The target is a NUDIX domain-containing protein from Bacteroidota, and the sequence used here may be just one domain of it.

Target sequence: MKYIDCVGLIVVENRELMLAFSKNKNAWYLPGGKVDAGETPLQAMQREIREELNMDLPADSLHWYYHITAPAFGENNVEMRQNCFLHQLRQTPQPSAEIGAVRFFSLETYRKEQHQVRGVLLAFEKLQQDGLVD

The binder is a nanobody of 115 residues.

Starting sequence: QVQLQESGGGLVQAGGSLRLSCAASGSDFSKGLVTWYRQAPGKQREWVATMLFDGTLYYASSVEGRFTLSRDNAKNTVYLQMNSLKPEDTAVYYCNLPEDGEEYWGQGTQVTVSS

Co-folded model of the target and the binder:
């Protein structure tokens, strides 16, 4: 079993979760990615959002929320270990690189998508437990 | 290191009121997400109310209109005002704060509502 350390951004508006569409994976994910060697999770979060959504997020706008452990989507014998940070948008995300779109989902609308990523379903479960989404 | 302490529970008759407190040390509540849960004997833990770091408040439908969250930043304390209490509100009430890679929980405070 191989492990990868990742980060994921949690933005909730109107009780819906913001996800980013990966053109390479044809699926909606929490914005984020792998933690590079020598990075803290917070530094990785800032770097990934700058790259994917063209936003510079101050450290004090990122609030550690939850840790998700899940099988990596589309990978065999790979387990993702993801630190998730809450954030409130102060600017409009501008998708770039492999990200094709940003969209807010309820769990109901997410389940209608062609692919459902396990880590995202676990994020919805925690958010429901905390009353942040329906 | 973060520590949470609930207080204010007790025995009350139906229709009565209680004010629960969650006091924190080692953390600044004004910048955190604070959630109240409750657990009755033999039941799963149930979400009650959440205060976001920007002050936005959410309530479970079973308590909306009866329970009110507030915060006193000078005392680093979050309050849950519980009015019009019902026997089904009987539970141990817990506050929760996620911070720095950990979820912190208080020890809980018992609320008992007699009919």
């Amino acid at each position: 079993m191989k492990y990868i350390d990742c980060v994921g951004l949690i933005v909730v508006e109107n009780r819906e979760l913001m996800l980013a569409f990966s053109k390479n994976k044809n699926a909606w994910y929490l914005p984020g990615g792998k933690v590079d060697a020598g990075e803290t999770p917070l530094q990785a979060m800032q770097r990934e959002i700058r790259e994917e959504l063209n936003m510079d997020l101050p450290a004090d706008s990122l609030h550690w929320y939850y840790h998700i452990t899940a099988p990596a989507f589309g990978e065999n014998n790979v387990e993702m270990r993801q630190n998730c940070f809450l954030h409130q948008l102060r600017q409009t995300p501008q998708p770039s690189a492999e990200i094709g779109a940003v969209r807010f989902f309820s769990l109901e609308t997410y389940r209608k998508e062609q692919h459902q990523v396990r880590g995202v379903l676990l994020a919805f479960e925690k958010l429901q437990q905390d009353g942040l989404v329906d | 290191q973060v520590q949470l302490q609930e207080s204010g529970g007790g025995l009350v008759q139906a229709g009565g009121s209680l004010r629960l407190s969650c006091a924190a040390s080692g953390s600044d509540f004004s910048k955190g997400l604070v959630t109240w849960y409750r657990q009755a004997p033999g039941k799963q833990r149930e979400w009650v109310a959440t205060m976001l770091f920007d002050g936005t408040l959410y309530y479970a439908s079973s308590v909306e209109g009866r329970f009110t969250l507030s915060r006193d930043n000078a005392k680093n304390t979050v309050y849950l005002q519980m009015n019009s209490l019902k026997p089904e509100d009987t539970a141990v009430y817990y506050c929760n704060l996620p911070e720095d890679g950990e979820e912190y929980w208080g020890q809980g405070t018992q609320v008992t509502v007699s009919s």

The site on the target combines strand residues H63, W64, Y65 and L86, helix residues K126, Q129 and D130, and loop residues R15, H87, Q88, G131 and L132. The nanobody meets it with its three variable loops, CDR1 to CDR3, and part of its framework. Numbering runs sequentially along each chain and follows no antibody scheme.

All structures and binding effects here come from computation, not measurement. Each trial edits the best design so far, called the parent, and is compared with it.

## Trial 1: L33V

What is your call on L33V: keep, cut, or indifferent? Cut; predicted binding worsens.

In CDR1, the binder's L33 rests against target Y65 and L86. Valine, one carbon shorter, still reaches L86 but loses Y65. That loss of nonpolar contact probably outweighs a new contact between binder T50 and target L132.

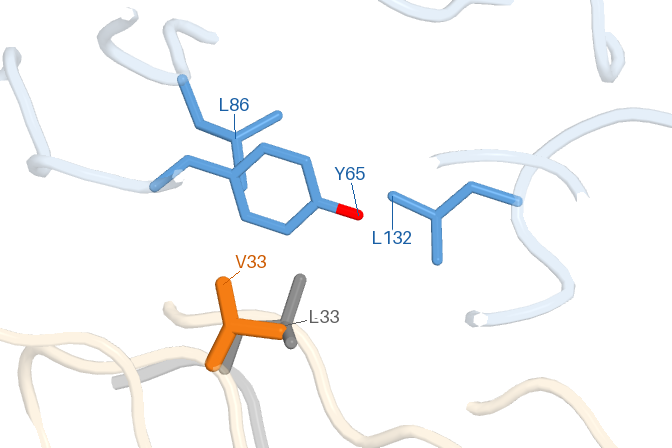
L33V is shown with the old side chain in gray, the new one in orange, and target Y65, L86 and L132 in blue. Only one of the repeated predictions is pictured each time, with dashes for its possible hydrogen bonds; only those that persist from model to model count as bonds in the text.

## Trial 2: K31A

Would K31A be a step backward for this binder? No, it is a predicted step forward.

This CDR1 residue hydrogen-bonds to target H63 through its backbone, so alanine holds the same bond as lysine. The unchanged contact does not explain the gain, though shedding a long, charged side chain with no partner may help. K31A joins the parent.

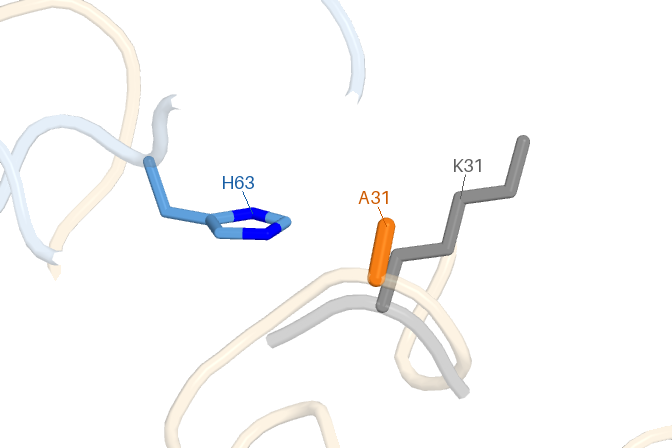
K31A is shown beside target H63.

## Trial 3: Y58K and G101V

Does Y58K with G101V favour binding or disfavour it? The pair strongly disfavours it in the prediction.

The parent's Y58, in CDR2, lies against target R15 and L132, while its G101, in CDR3, only grazes target W64. The edited binder cannot be placed reliably on the target, so its contacts are unknown. Replacing an aromatic ring with a positive charge beside an arginine is a plausible cause, but either edit could be responsible. Both are dropped.

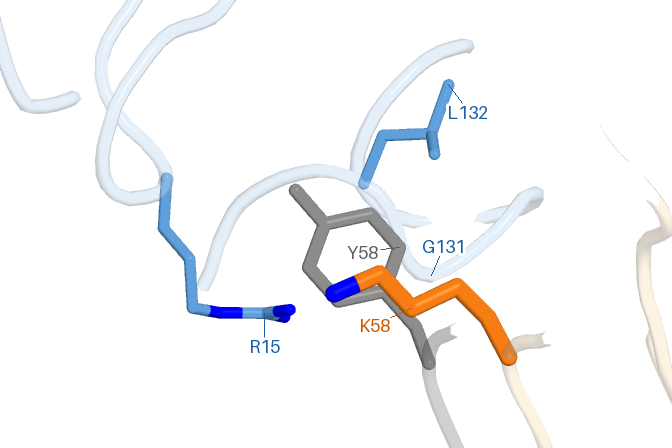
Y58K is shown with target R15, G131 and L132.

## Trial 4: P98T

With P98T, would you call the result a stronger or weaker binder? Much weaker, as modelled.

The binder's P98, in CDR3, sits against the rings of target W64 and Y65. With threonine there, no dependable arrangement of the complex emerges. Proline both restrains a loop and fits well on aromatic faces, and a more flexible, polar residue probably does neither job as well. The parent keeps P98.

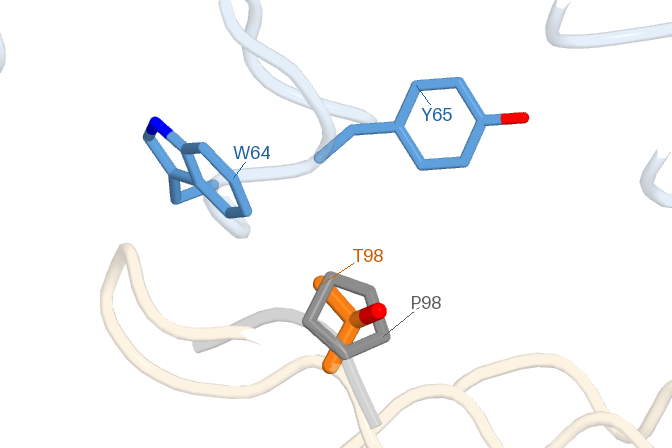
P98T is shown with target W64 and Y65.

## Trial 5: L52Y and Y58K

Is L52Y with Y58K harmful or helpful to the complex? It is predicted to be very harmful.

In the parent, CDR2 residues L52 and Y58 both touch target L132, and Y58 also meets target R15. The variant's position on the target is too uncertain to assign contacts, and it is discarded. Y58K has now appeared in two large losses, which casts suspicion on it without isolating it. A bulky tyrosine at position 52 could also crowd the site.

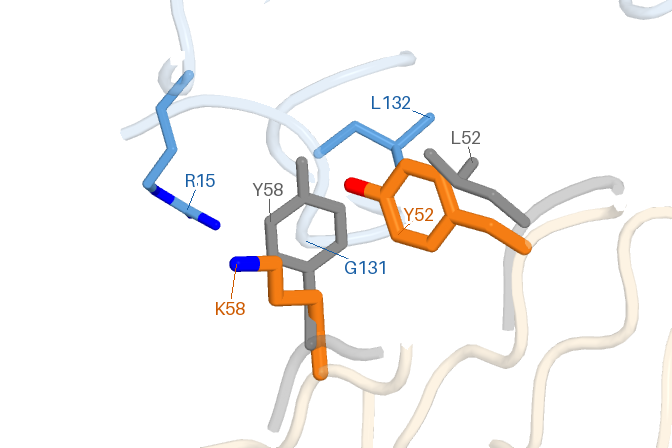
L52Y and Y58K are shown with target R15, G131 and L132.

## Trial 6: G101D

A colleague thinks the G101D variant binds more poorly than the parent; do you agree? Yes, the prediction sides with your colleague.

Where the binder's G101 only brushes target W64, aspartate presses against it and adds a hydrogen bond. These added contacts do not account for the loss. Stripping water from a charged group, or giving up glycine's backbone freedom in CDR3, may cost more than they return. G101 stays.

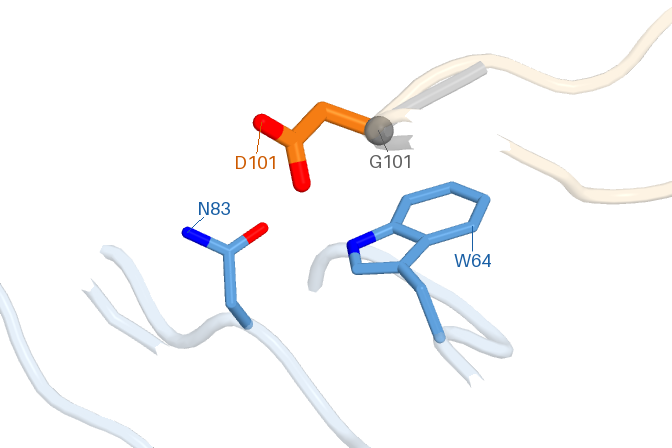
G101D is shown with target W64 and N83.

## Trial 7: F53Q and G101F

Keep, cut, or indifferent: how do you rate F53Q with G101F? Indifferent; computed binding is about flat.

The binder's F53, in CDR2, spans target H63, L86, H87 and Q88, whereas glutamine retains only H63 and L86. In CDR3, the new F101 turns a faint touch on target W64 into firm contact with W64 and N83. A gain in one loop may offset a loss in the other, though neither edit is tested alone. The parent is unchanged.

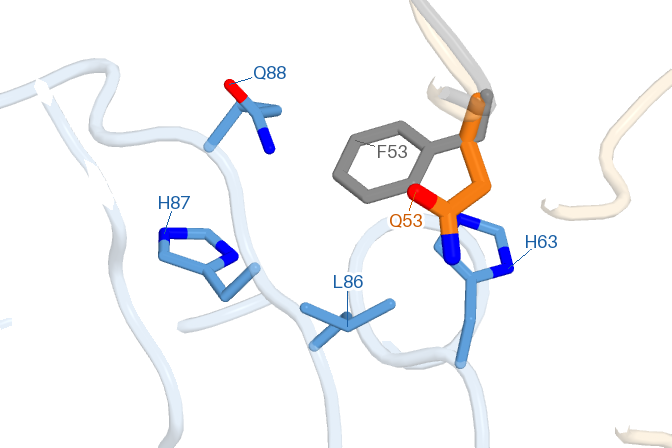
F53Q is shown with target H63, L86, H87 and Q88.

## Trial 8: D100S

Would D100S set this binder back? No, the prediction is more like standing still.

Aspartate and serine alike only skim target W64 from this CDR3 position. The negative charge seems to contribute little at the rim of the interface, and the parent retains D100.

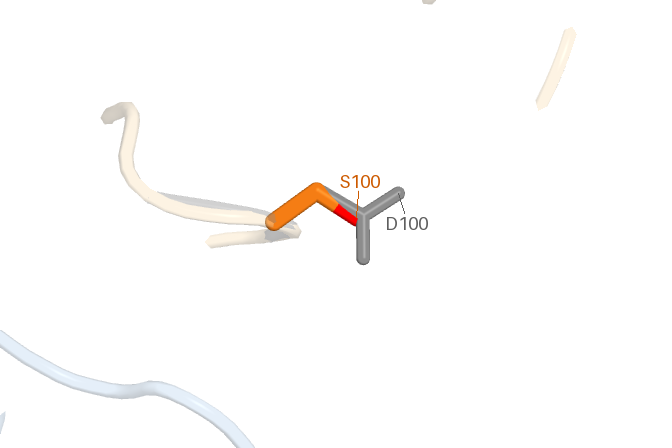
D100S is shown with no target residue near enough to draw.

## Trial 9: F53H and D54S

Do F53H and D54S together favour binding or disfavour it? They disfavour it, as computed.

In CDR2, histidine keeps the contact F53 makes with target H63 but gives up L86, H87 and Q88. Serine at position 54 scarcely reaches target Q88, which the parent's D54 leans on. The smaller, more polar ring probably covers this patch less well, although the two edits cannot be separated. Neither is carried forward.

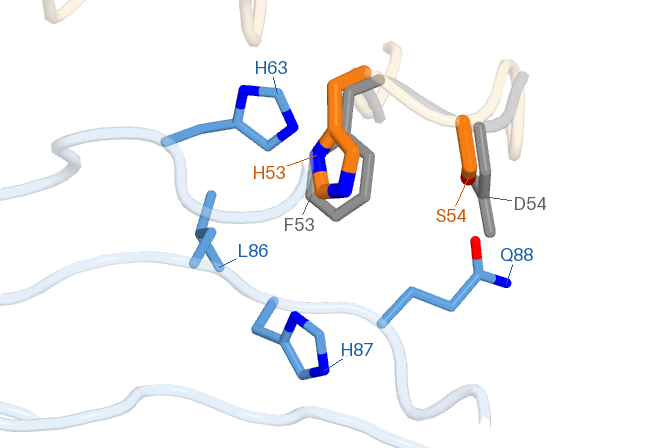
F53H and D54S are shown with target H63, L86, H87 and Q88.

## Trial 10: L52I and E99Q

If L52I and E99Q are made, is the result a stronger or weaker binder? Stronger, by prediction.

In CDR2, isoleucine preserves leucine's contact with target L132, while binder T50 gains a contact with L132 and binder Y58 gains one with target G131. In CDR3, Q99 is as marginal to target W64 as E99 is in the parent. The differently branched side chain may settle CDR2 more snugly, or removing a charge may help. Both edits enter the parent.

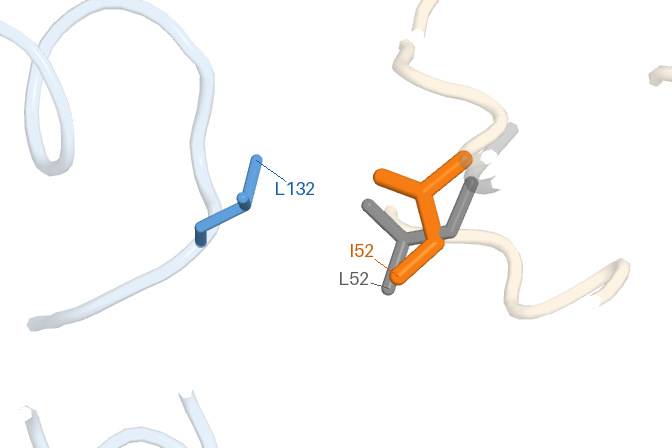
L52I is shown beside target L132.

## Trial 11: D54E

Is D54E harmful or helpful to the complex with the target? Helpful, in the model.

The parent's D54, in CDR2, touches and hydrogen-bonds to target Q88, while the longer glutamate has no lasting partner. Elsewhere, binder S30 and G32 gain backbone hydrogen bonds to target H63, and binder I52 reaches target L86. The T50 and Y58 contacts gained in trial 10 disappear. Releasing Q88 may let the binder shift into a better overall fit. D54E is carried forward.

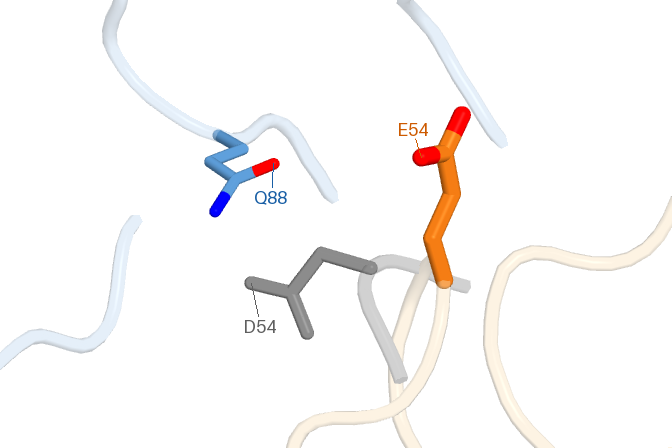
D54E is shown with target Q88.

## Trial 12: F29I

Is it true, as a colleague suspects, that the F29I variant binds less well than the parent? Yes, its predicted binding is poorer.

Neither side chain at this CDR1 position has a stable contact with the target. Yet binder S30 and G32 lose their backbone bonds to target H63, A31 gains one instead, and binder L33 loses a contact it has in the parent with target L132. F29 probably supports the loop's shape from within, and it stays.

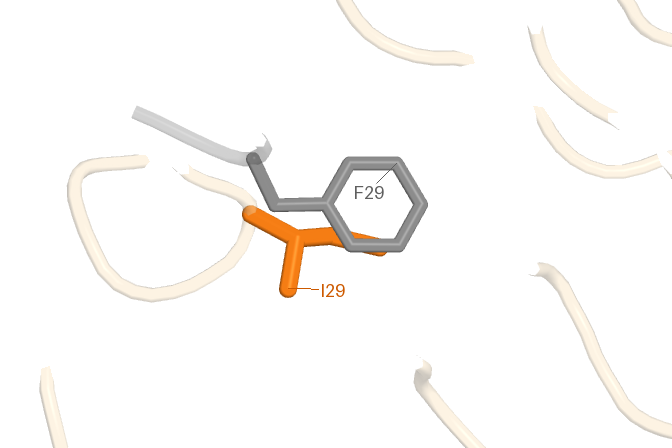
F29I is shown with no target residue close enough to include.

## Trial 13: L57K

Give me a call on L57K: keep, cut, or indifferent? Indifferent; modelled binding hardly moves.

Neither leucine nor lysine at this CDR2 position engages the target consistently, which may be why a charge is tolerated. The backbone bond from binder G32 to target H63 is lost at no evident cost. The parent keeps L57.

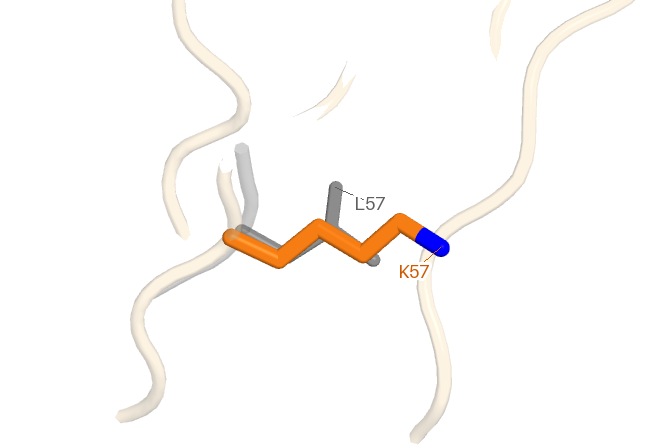
L57K is shown without target residues, as none lies close enough.

## Trial 14: L33V and G55D

Would L33V with G55D be a step backward? No, the pair is computed to be a step forward.

In CDR1, V33 loses target L132 but holds both Y65 and L86, unlike in trial 1. In CDR2, D55 lightly touches target Q88, where glycine makes no regular contact. Binder T50 regains target L132, and binder G32 loses its backbone bond to target H63.

Earlier edits may have made valine a better fit, or G55D may supply the gain, so neither can claim the credit. Both join the parent.

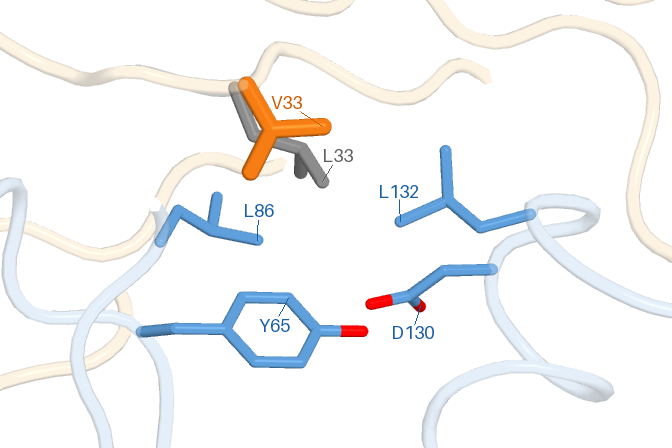
L33V is shown with target Y65, L86, D130 and L132.

## Trial 15: F53I and Y58T

Does F53I with Y58T favour binding or disfavour it? It heavily disfavours predicted binding.

In CDR2, I53 keeps target H87 and Q88 but loses H63 and L86. T58 hydrogen-bonds to target R15, replacing tyrosine's contact with R15 and L132. Removing both aromatic rings probably sacrifices more buried surface than a hydrogen bond can repay, though each edit's share is unknown. The parent stands.

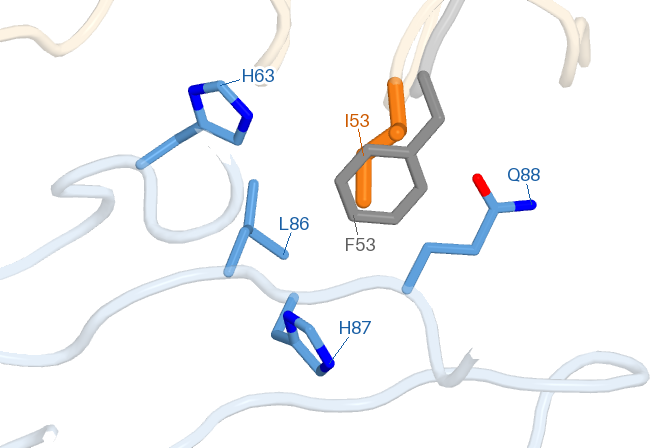
F53I is shown with target H63, L86, H87 and Q88.

## What this target wants

The best design comes from trial 14 and carries K31A, L33V, L52I, D54E, G55D and E99Q. It is predicted to bind far better than the starting design, and its interface is modelled with confidence.

Final sequence: QVQLQESGGGLVQAGGSLRLSCAASGSDFSAGVVTWYRQAPGKQREWVATMIFEDTLYYASSVEGRFTLSRDNAKNTVYLQMNSLKPEDTAVYYCNLPQDGEEYWGQGTQVTVSS

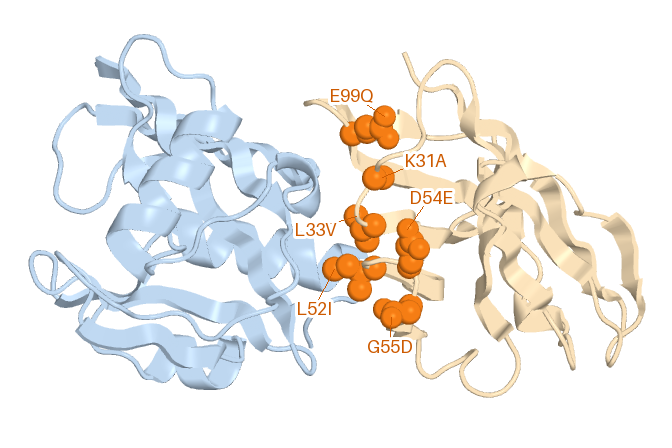
The final complex is shown with the target in pale blue, the binder in pale orange, and side chains that differ from the start as orange spheres.

The predictions favour nonpolar cover across the target's strands and loops. The binder provides it with a proline at 98 on target W64 and Y65, and aliphatic side chains at 33, on Y65 and L86, and at 52, on L86 and L132. Aromatic rings complete it: binder F53 on target H63, L86, H87 and Q88, and binder Y58 on target R15 and L132.

Polar contacts accompany this core. The CDR1 backbone bonds to target H63, framework Y37 to target Q129 and D130, and binder W47 and T50 to the backbone of D130. Binder E103 forms a salt bridge with target K126. Y37, W47, T50 and E103 are never edited, so their importance is inferred from contacts alone.

The predictions also favour alanine over lysine at binder position 31 and glutamate over aspartate at 54, and they tolerate L57K and D100S. They argue against P98T, against F29I even though it lies off the interface, and against G101D despite its added hydrogen bond. Replacing Y58 looks especially risky, and shrinking F53 calls for caution, though the evidence for both comes only from paired edits.